# Reshaping a nanobody against a bacterial DUF503 protein

The target was a bacterial DUF503 family protein: MVFSLGRIALYLREKPPSLKEKRRVVKSLKDRIRARFNVSISEVDNQDLRHRATLGIALVCSDRKQAQTISDRIVEFIREAKKVEIIEHDFIIENY

The starting nanobody was: EVQLVESGGGLVQAGGSLRLSCVASGITVDTGILAWYRQPPGNERDWVATIIGEKLFYADSVKGRFTVSRDNAKNTLYLQMNSLEPEDTATYYCWDFVHRIWGQGTLVTVSS

The site lay mainly on the target's strands, where hydrophobic Phe3, Leu5, Val44 and Ile92 were accompanied by charged Arg7, Asp45, Glu88 and Asp90. The nanobody met this surface with all three CDR loops and part of its framework. We number residues sequentially along each chain, without an antibody numbering scheme.

Every complex here was modelled, and every binding outcome was predicted from those models, not measured. Each candidate carried one change to the incumbent, the best design so far, and was compared with it.

## Ile33Met

We began in CDR1 with Ile33Met, and predicted affinity was higher. Methionine kept isoleucine's contacts with target Leu5 and Val44, while binder Thr50, Ile52 and Phe97 gained packing. Perhaps the flexible, unbranched chain let its neighbours settle closer. This candidate became the incumbent.

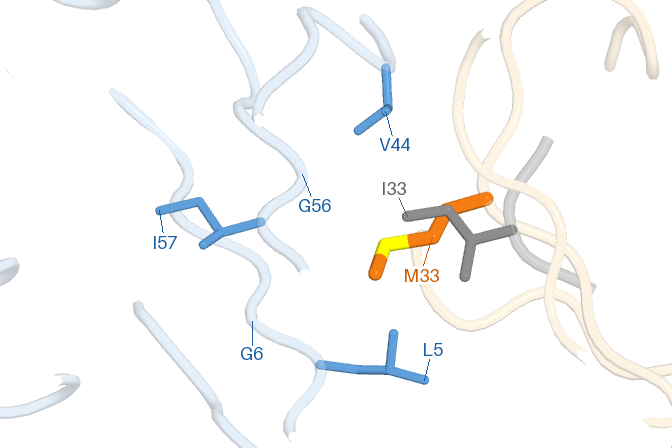
Ile33Met near target Leu5, Val44 and Gly56, with the old side chain gray, the new one orange and target residues blue. In every panel, a dashed line is a polar contact in that particular model; the description keeps to bonds found in a majority of the models.

## Phe97Leu

In CDR3, Phe97Leu was predicted to bind far worse. The ring had lain across target Leu5, Gly6, Arg7, Asp90 and Ile92. With leucine the model found no reliable pose, so we could only suspect that a short, branched chain fitted this patch poorly.

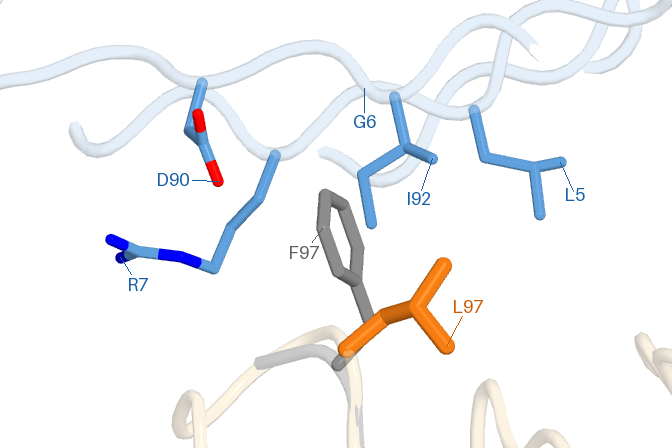
Phe97Leu with target Leu5, Gly6, Arg7, Asp90 and Ile92.

## Gly32Ile

For Gly32Ile, in CDR1, the predicted effect was negative. Glycine had grazed target Val44, whereas isoleucine made no consistent contact. Despite some new packing elsewhere, binder Tyr37 lost its hydrogen bond to target Glu94 and binder Thr50 left target Leu5, suggesting that the bulk shifted the nanobody.

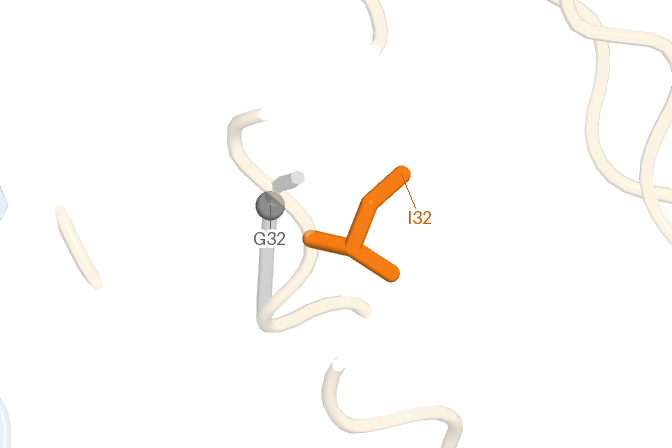
Gly32Ile, with the old binder laid onto the new pose and no target residue close enough to draw.

## Phe57Ser

Phe57Ser, in CDR2, was predicted to diminish binding greatly. Phenylalanine had rested against target Phe3 and Ala58, and without it the complex could not be placed with confidence. A small, polar serine probably left that hydrophobic surface uncovered.

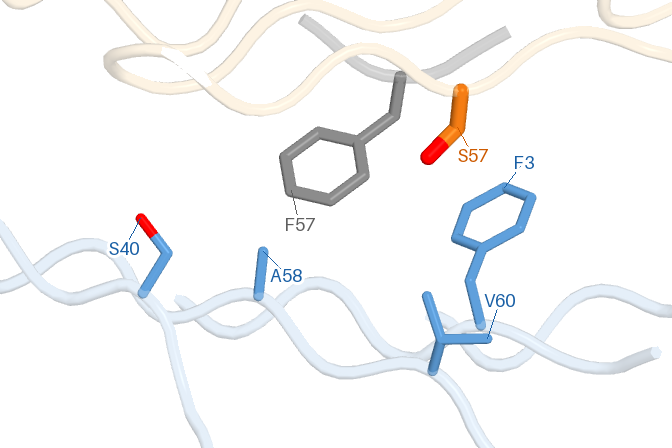
Phe57Ser with target Phe3, Ser40, Ala58 and Val60.

## Gly32Tyr

With Gly32Tyr, predicted affinity was lower. The large ring only brushed target Ser42 and Val44, while binder Ile52 traded target Val44 and Gly56 for Leu5 and Ala58. Bulk here again seemed to disturb the neighbours and offer little in return. The Met33 design remained the incumbent.

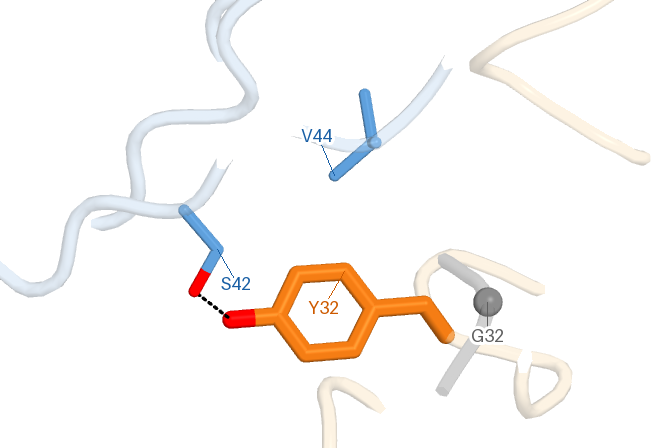
Gly32Tyr near target Ser42 and Val44, with the old binder laid onto the new pose.

## Ile52Leu

Ile52Leu, in CDR2, was predicted to bind far better. Isoleucine had contacted target Val44, Gly56 and Ile57; leucine gave up Val44, kept the others and added Ser40, Ser42 and Ala58. Moving the branch farther from the backbone apparently suited this patch of mostly small residues.

Elsewhere, binder Asp60 gained packing against target Tyr96, and binder Val98 exchanged packing on target Arg7 for a backbone hydrogen bond to it. The candidate, carrying Met33 and Leu52, took over as incumbent.

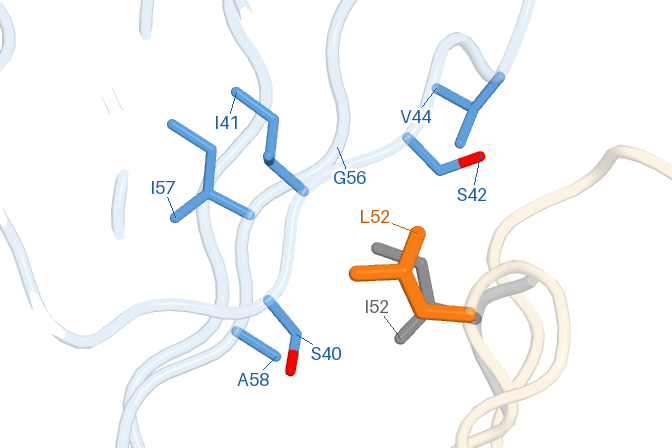
Ile52Leu with target Ser40, Ser42, Val44, Gly56, Ile57 and Ala58.

## Arg100Pro

The predicted effect of Arg100Pro, in CDR3, was strongly negative. Arginine had formed a salt bridge with target Glu88, despite sitting near the like charge of target Arg7. Proline gave no trustworthy pose; it removed the charge and may also have strained the loop.

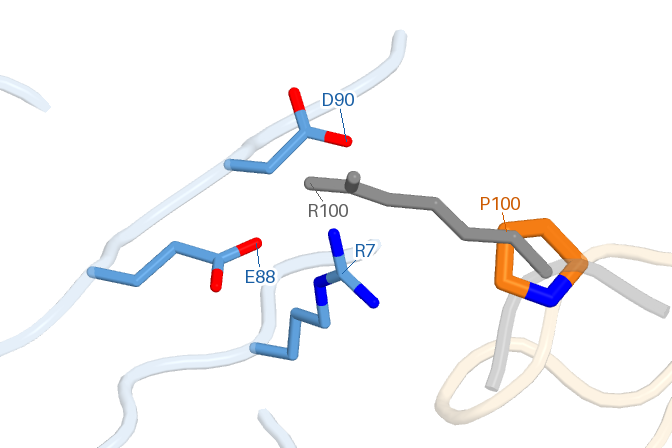
Arg100Pro near target Arg7, Glu88 and Asp90, with the variant laid onto the earlier design's pose.

## Tyr58His

Tyr58His, in CDR2, left predicted affinity about the same. Either ring only skimmed target Tyr96, and binder Lys63 lost its hydrogen bond to that residue at no evident cost. The position looked peripheral, and the incumbent kept its tyrosine.

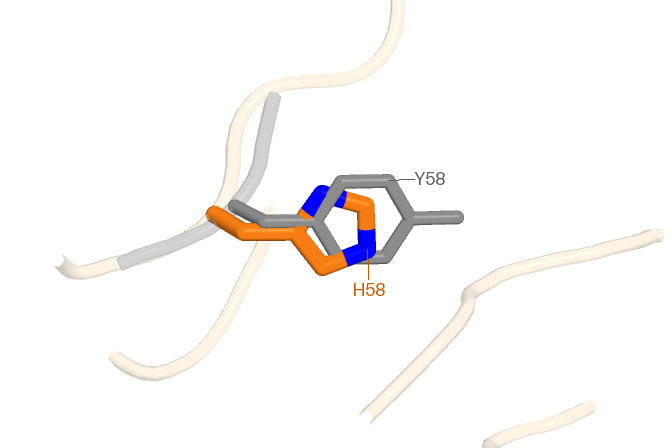
Tyr58His, with no target residue close enough to draw.

## Phe57Val

The Phe57Val candidate was predicted to bind much worse. Valine retained target Phe3 and reached Tyr96, but let go of Ser40 and Ala58. Binder Met33 and Leu52 also lost packing, and binder Val98 its hydrogen bond. Taken with serine, this suggested that the position needed the ring's breadth as well as hydrophobicity.

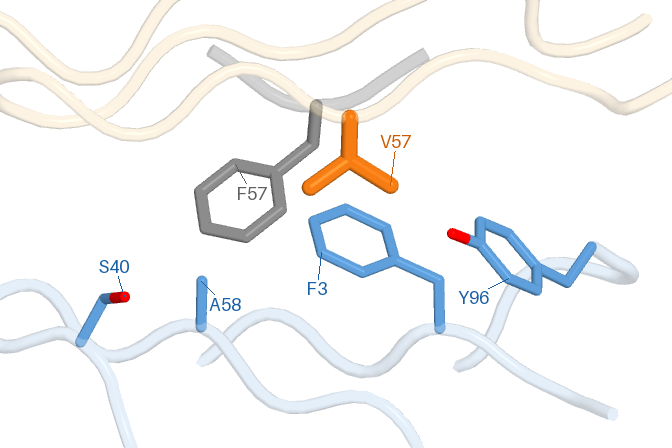
Phe57Val with target Phe3, Ser40, Ala58 and Tyr96.

## Arg100Ile

Predicted affinity was much lower with Arg100Ile. The salt bridge to target Glu88 vanished, and isoleucine made only glancing contact with target Arg7. Since both replacements removed the charge, the attraction to Glu88 probably outweighed any repulsion from Arg7.

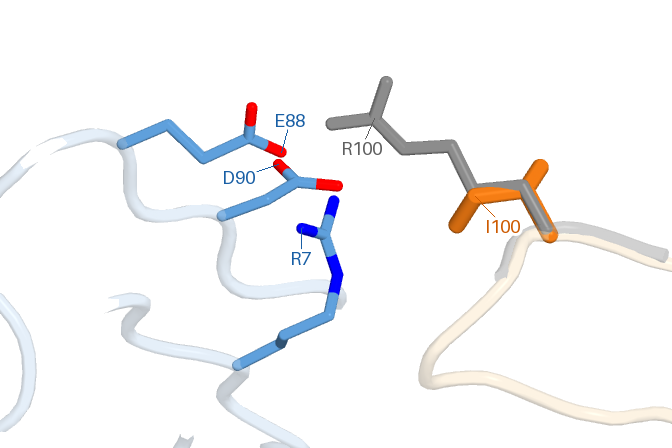
Arg100Ile with target Arg7, Glu88 and Asp90.

## Gly32Ile alongside Leu52

Made in the Leu52 incumbent, Gly32Ile was predicted to diminish binding sharply. Where glycine had lightly touched target Val44, isoleucine left the model without a dependable pose. The penalty exceeded the earlier one, though no contacts were available to say why.

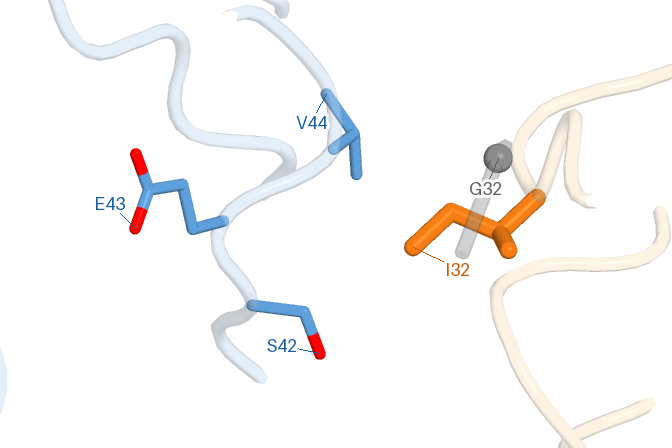
Gly32Ile with target Ser42, Glu43 and Val44.

## Gly32Ser

For Gly32Ser, the predicted effect was essentially neutral. Serine grazed target Val44 just as glycine had. Glycine itself thus seemed dispensable, and size was the likelier problem with isoleucine and tyrosine. The incumbent stood.

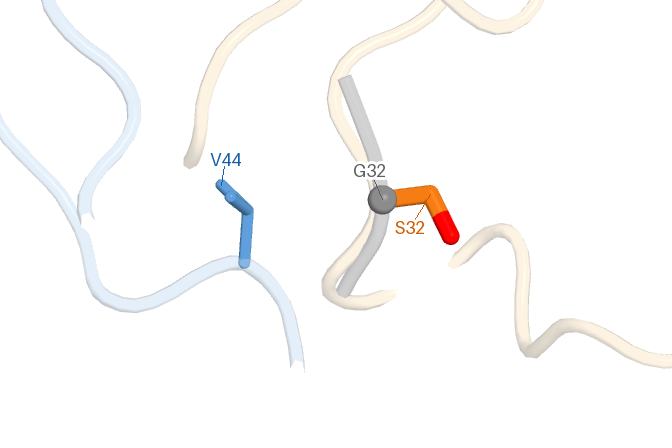
Gly32Ser beside target Val44.

## Phe97Met

Phe97Met was predicted to bind about as well as the incumbent and was not carried forward. Methionine held target Leu5 and Gly6 but released Arg7 and Ile92, while binder Val98 swapped its hydrogen bond to Arg7 for packing. A ring was apparently optional: perhaps a long, flexible chain could lie over Leu5 and Gly6 where branched leucine could not.

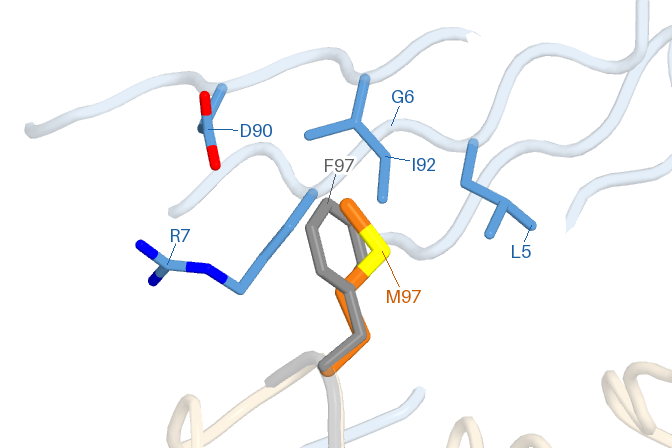
Phe97Met with target Leu5, Gly6, Arg7, Asp90 and Ile92.

## Leu52Tyr

With Leu52Tyr, predicted affinity was far lower. Tyrosine kept target Gly56, Ile57 and Ala58, exchanged packing on Ser40 and Ser42 for Leu5, and formed hydrogen bonds to Ser42 and the Gly56 backbone. But binder Tyr37 came away from target Glu94, and binder Thr50 from target Leu5. The larger ring may have gained its local bonds by displacing the rest of the interface.

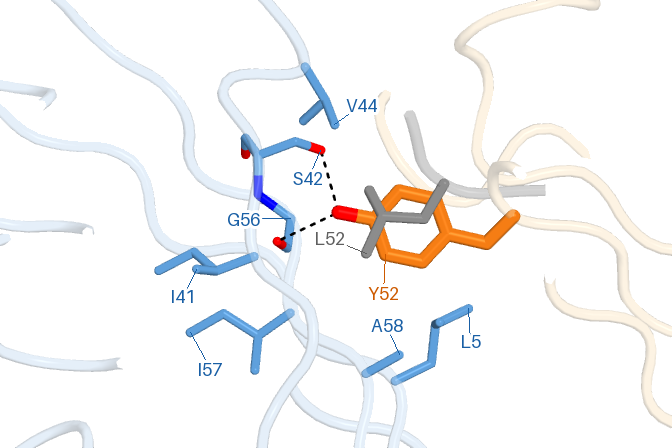
Leu52Tyr with target Leu5, Ser42, Gly56, Ile57 and Ala58.

## Gly53Ile

Next door in CDR2, Gly53Ile had a large negative predicted effect. Glycine's faint contact with target Ser42 became full packing, yet binder Asp60 and Lys63 lost target Tyr96, and binder Trp95 lost target Ile92. The added side chain may have acted as a wedge, loosening distant contacts.

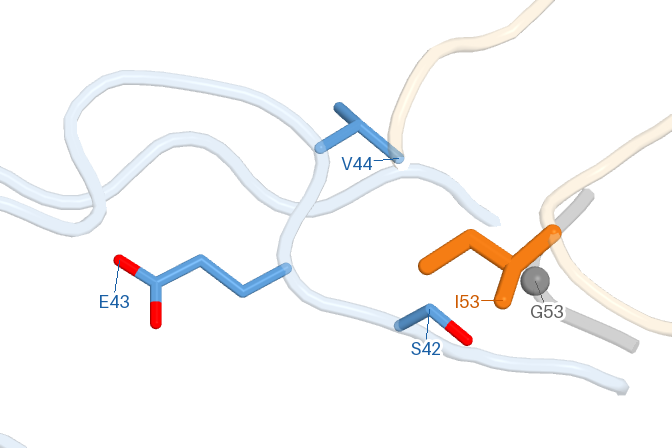
Gly53Ile with target Ser42, Glu43 and Val44.

## Gly53Pro

The Gly53Pro candidate was predicted to bind worse. Proline pressed against target Ser42 and Val44, where glycine had only skimmed Ser42, but binder Leu52 lost target Ser40, Ser42 and Ile57. Both replacements gained contact locally and shed it elsewhere, suggesting a need for glycine's small size or backbone freedom.

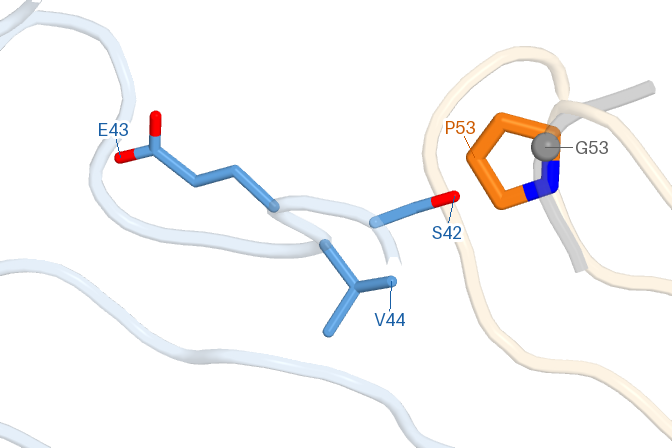
Gly53Pro with target Ser42, Glu43 and Val44.

## Val98Tyr

In CDR3, Val98Tyr was predicted to diminish binding severely. Valine had nestled against target Val44 and Asp45, with its backbone hydrogen-bonded to target Arg7. Tyrosine yielded no convincing pose, so crowding was a plausible but unconfirmed explanation.

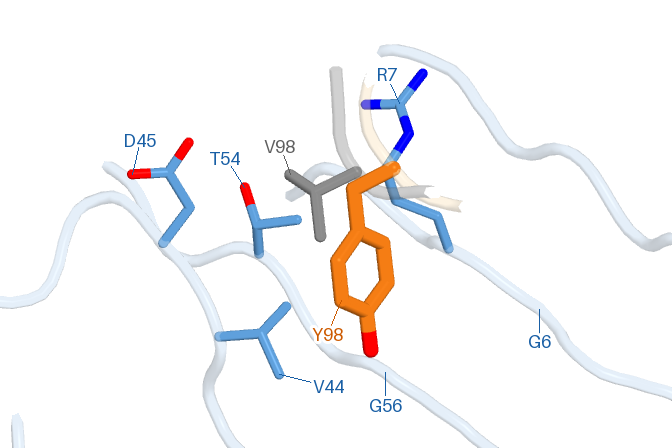
Val98Tyr with target Gly6, Arg7, Val44, Asp45, Thr54 and Gly56.

## Ile33Met and Ile52Leu together

The best design overall carried Ile33Met and Ile52Leu: EVQLVESGGGLVQAGGSLRLSCVASGITVDTGMLAWYRQPPGNERDWVATILGEKLFYADSVKGRFTVSRDNAKNTLYLQMNSLEPEDTATYYCWDFVHRIWGQGTLVTVSS

It was predicted to bind far better than the starting nanobody, and its interface was modelled with confidence.

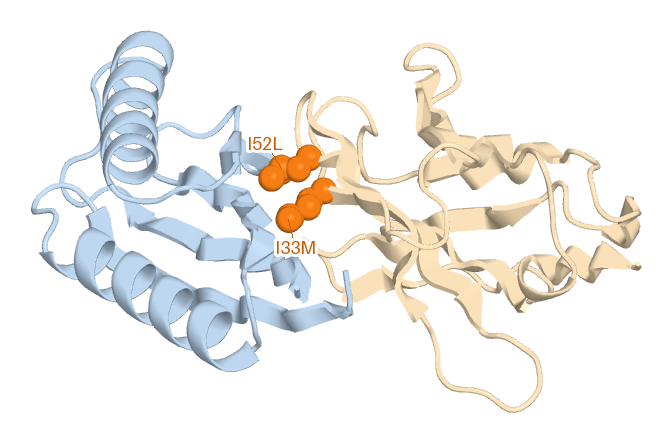
The whole final complex, with the target pale blue, the binder pale orange and the side chains that differ from the start as orange spheres.

## What this target wanted from a binder

The predictions favored closely fitted hydrophobic side chains across the strands: binder Met33 against target Leu5 and Val44, Leu52 over the patch around target Ser42 and Ala58, and a broad Phe57 against target Phe3. Binder position 97 accepted phenylalanine or methionine over target Leu5 and Gly6, while compact Val98 suited target Val44 and Asp45.

Among polar contacts, they favored keeping binder Arg100 paired with target Glu88. Binder Tyr37 and His99 hydrogen-bonded to target Glu94 and Asp45, and binder Trp47, Thr50 and Trp95 added packing, but none of these was changed, so their importance remained untested.

The predictions argued against bulk at binder positions 32 and 53, tyrosine at 52 or 98, small residues at 57, leucine at 97 and loss of the charge at 100. Above all, they favored changes that improved the local fit while leaving the rest of the interface seated.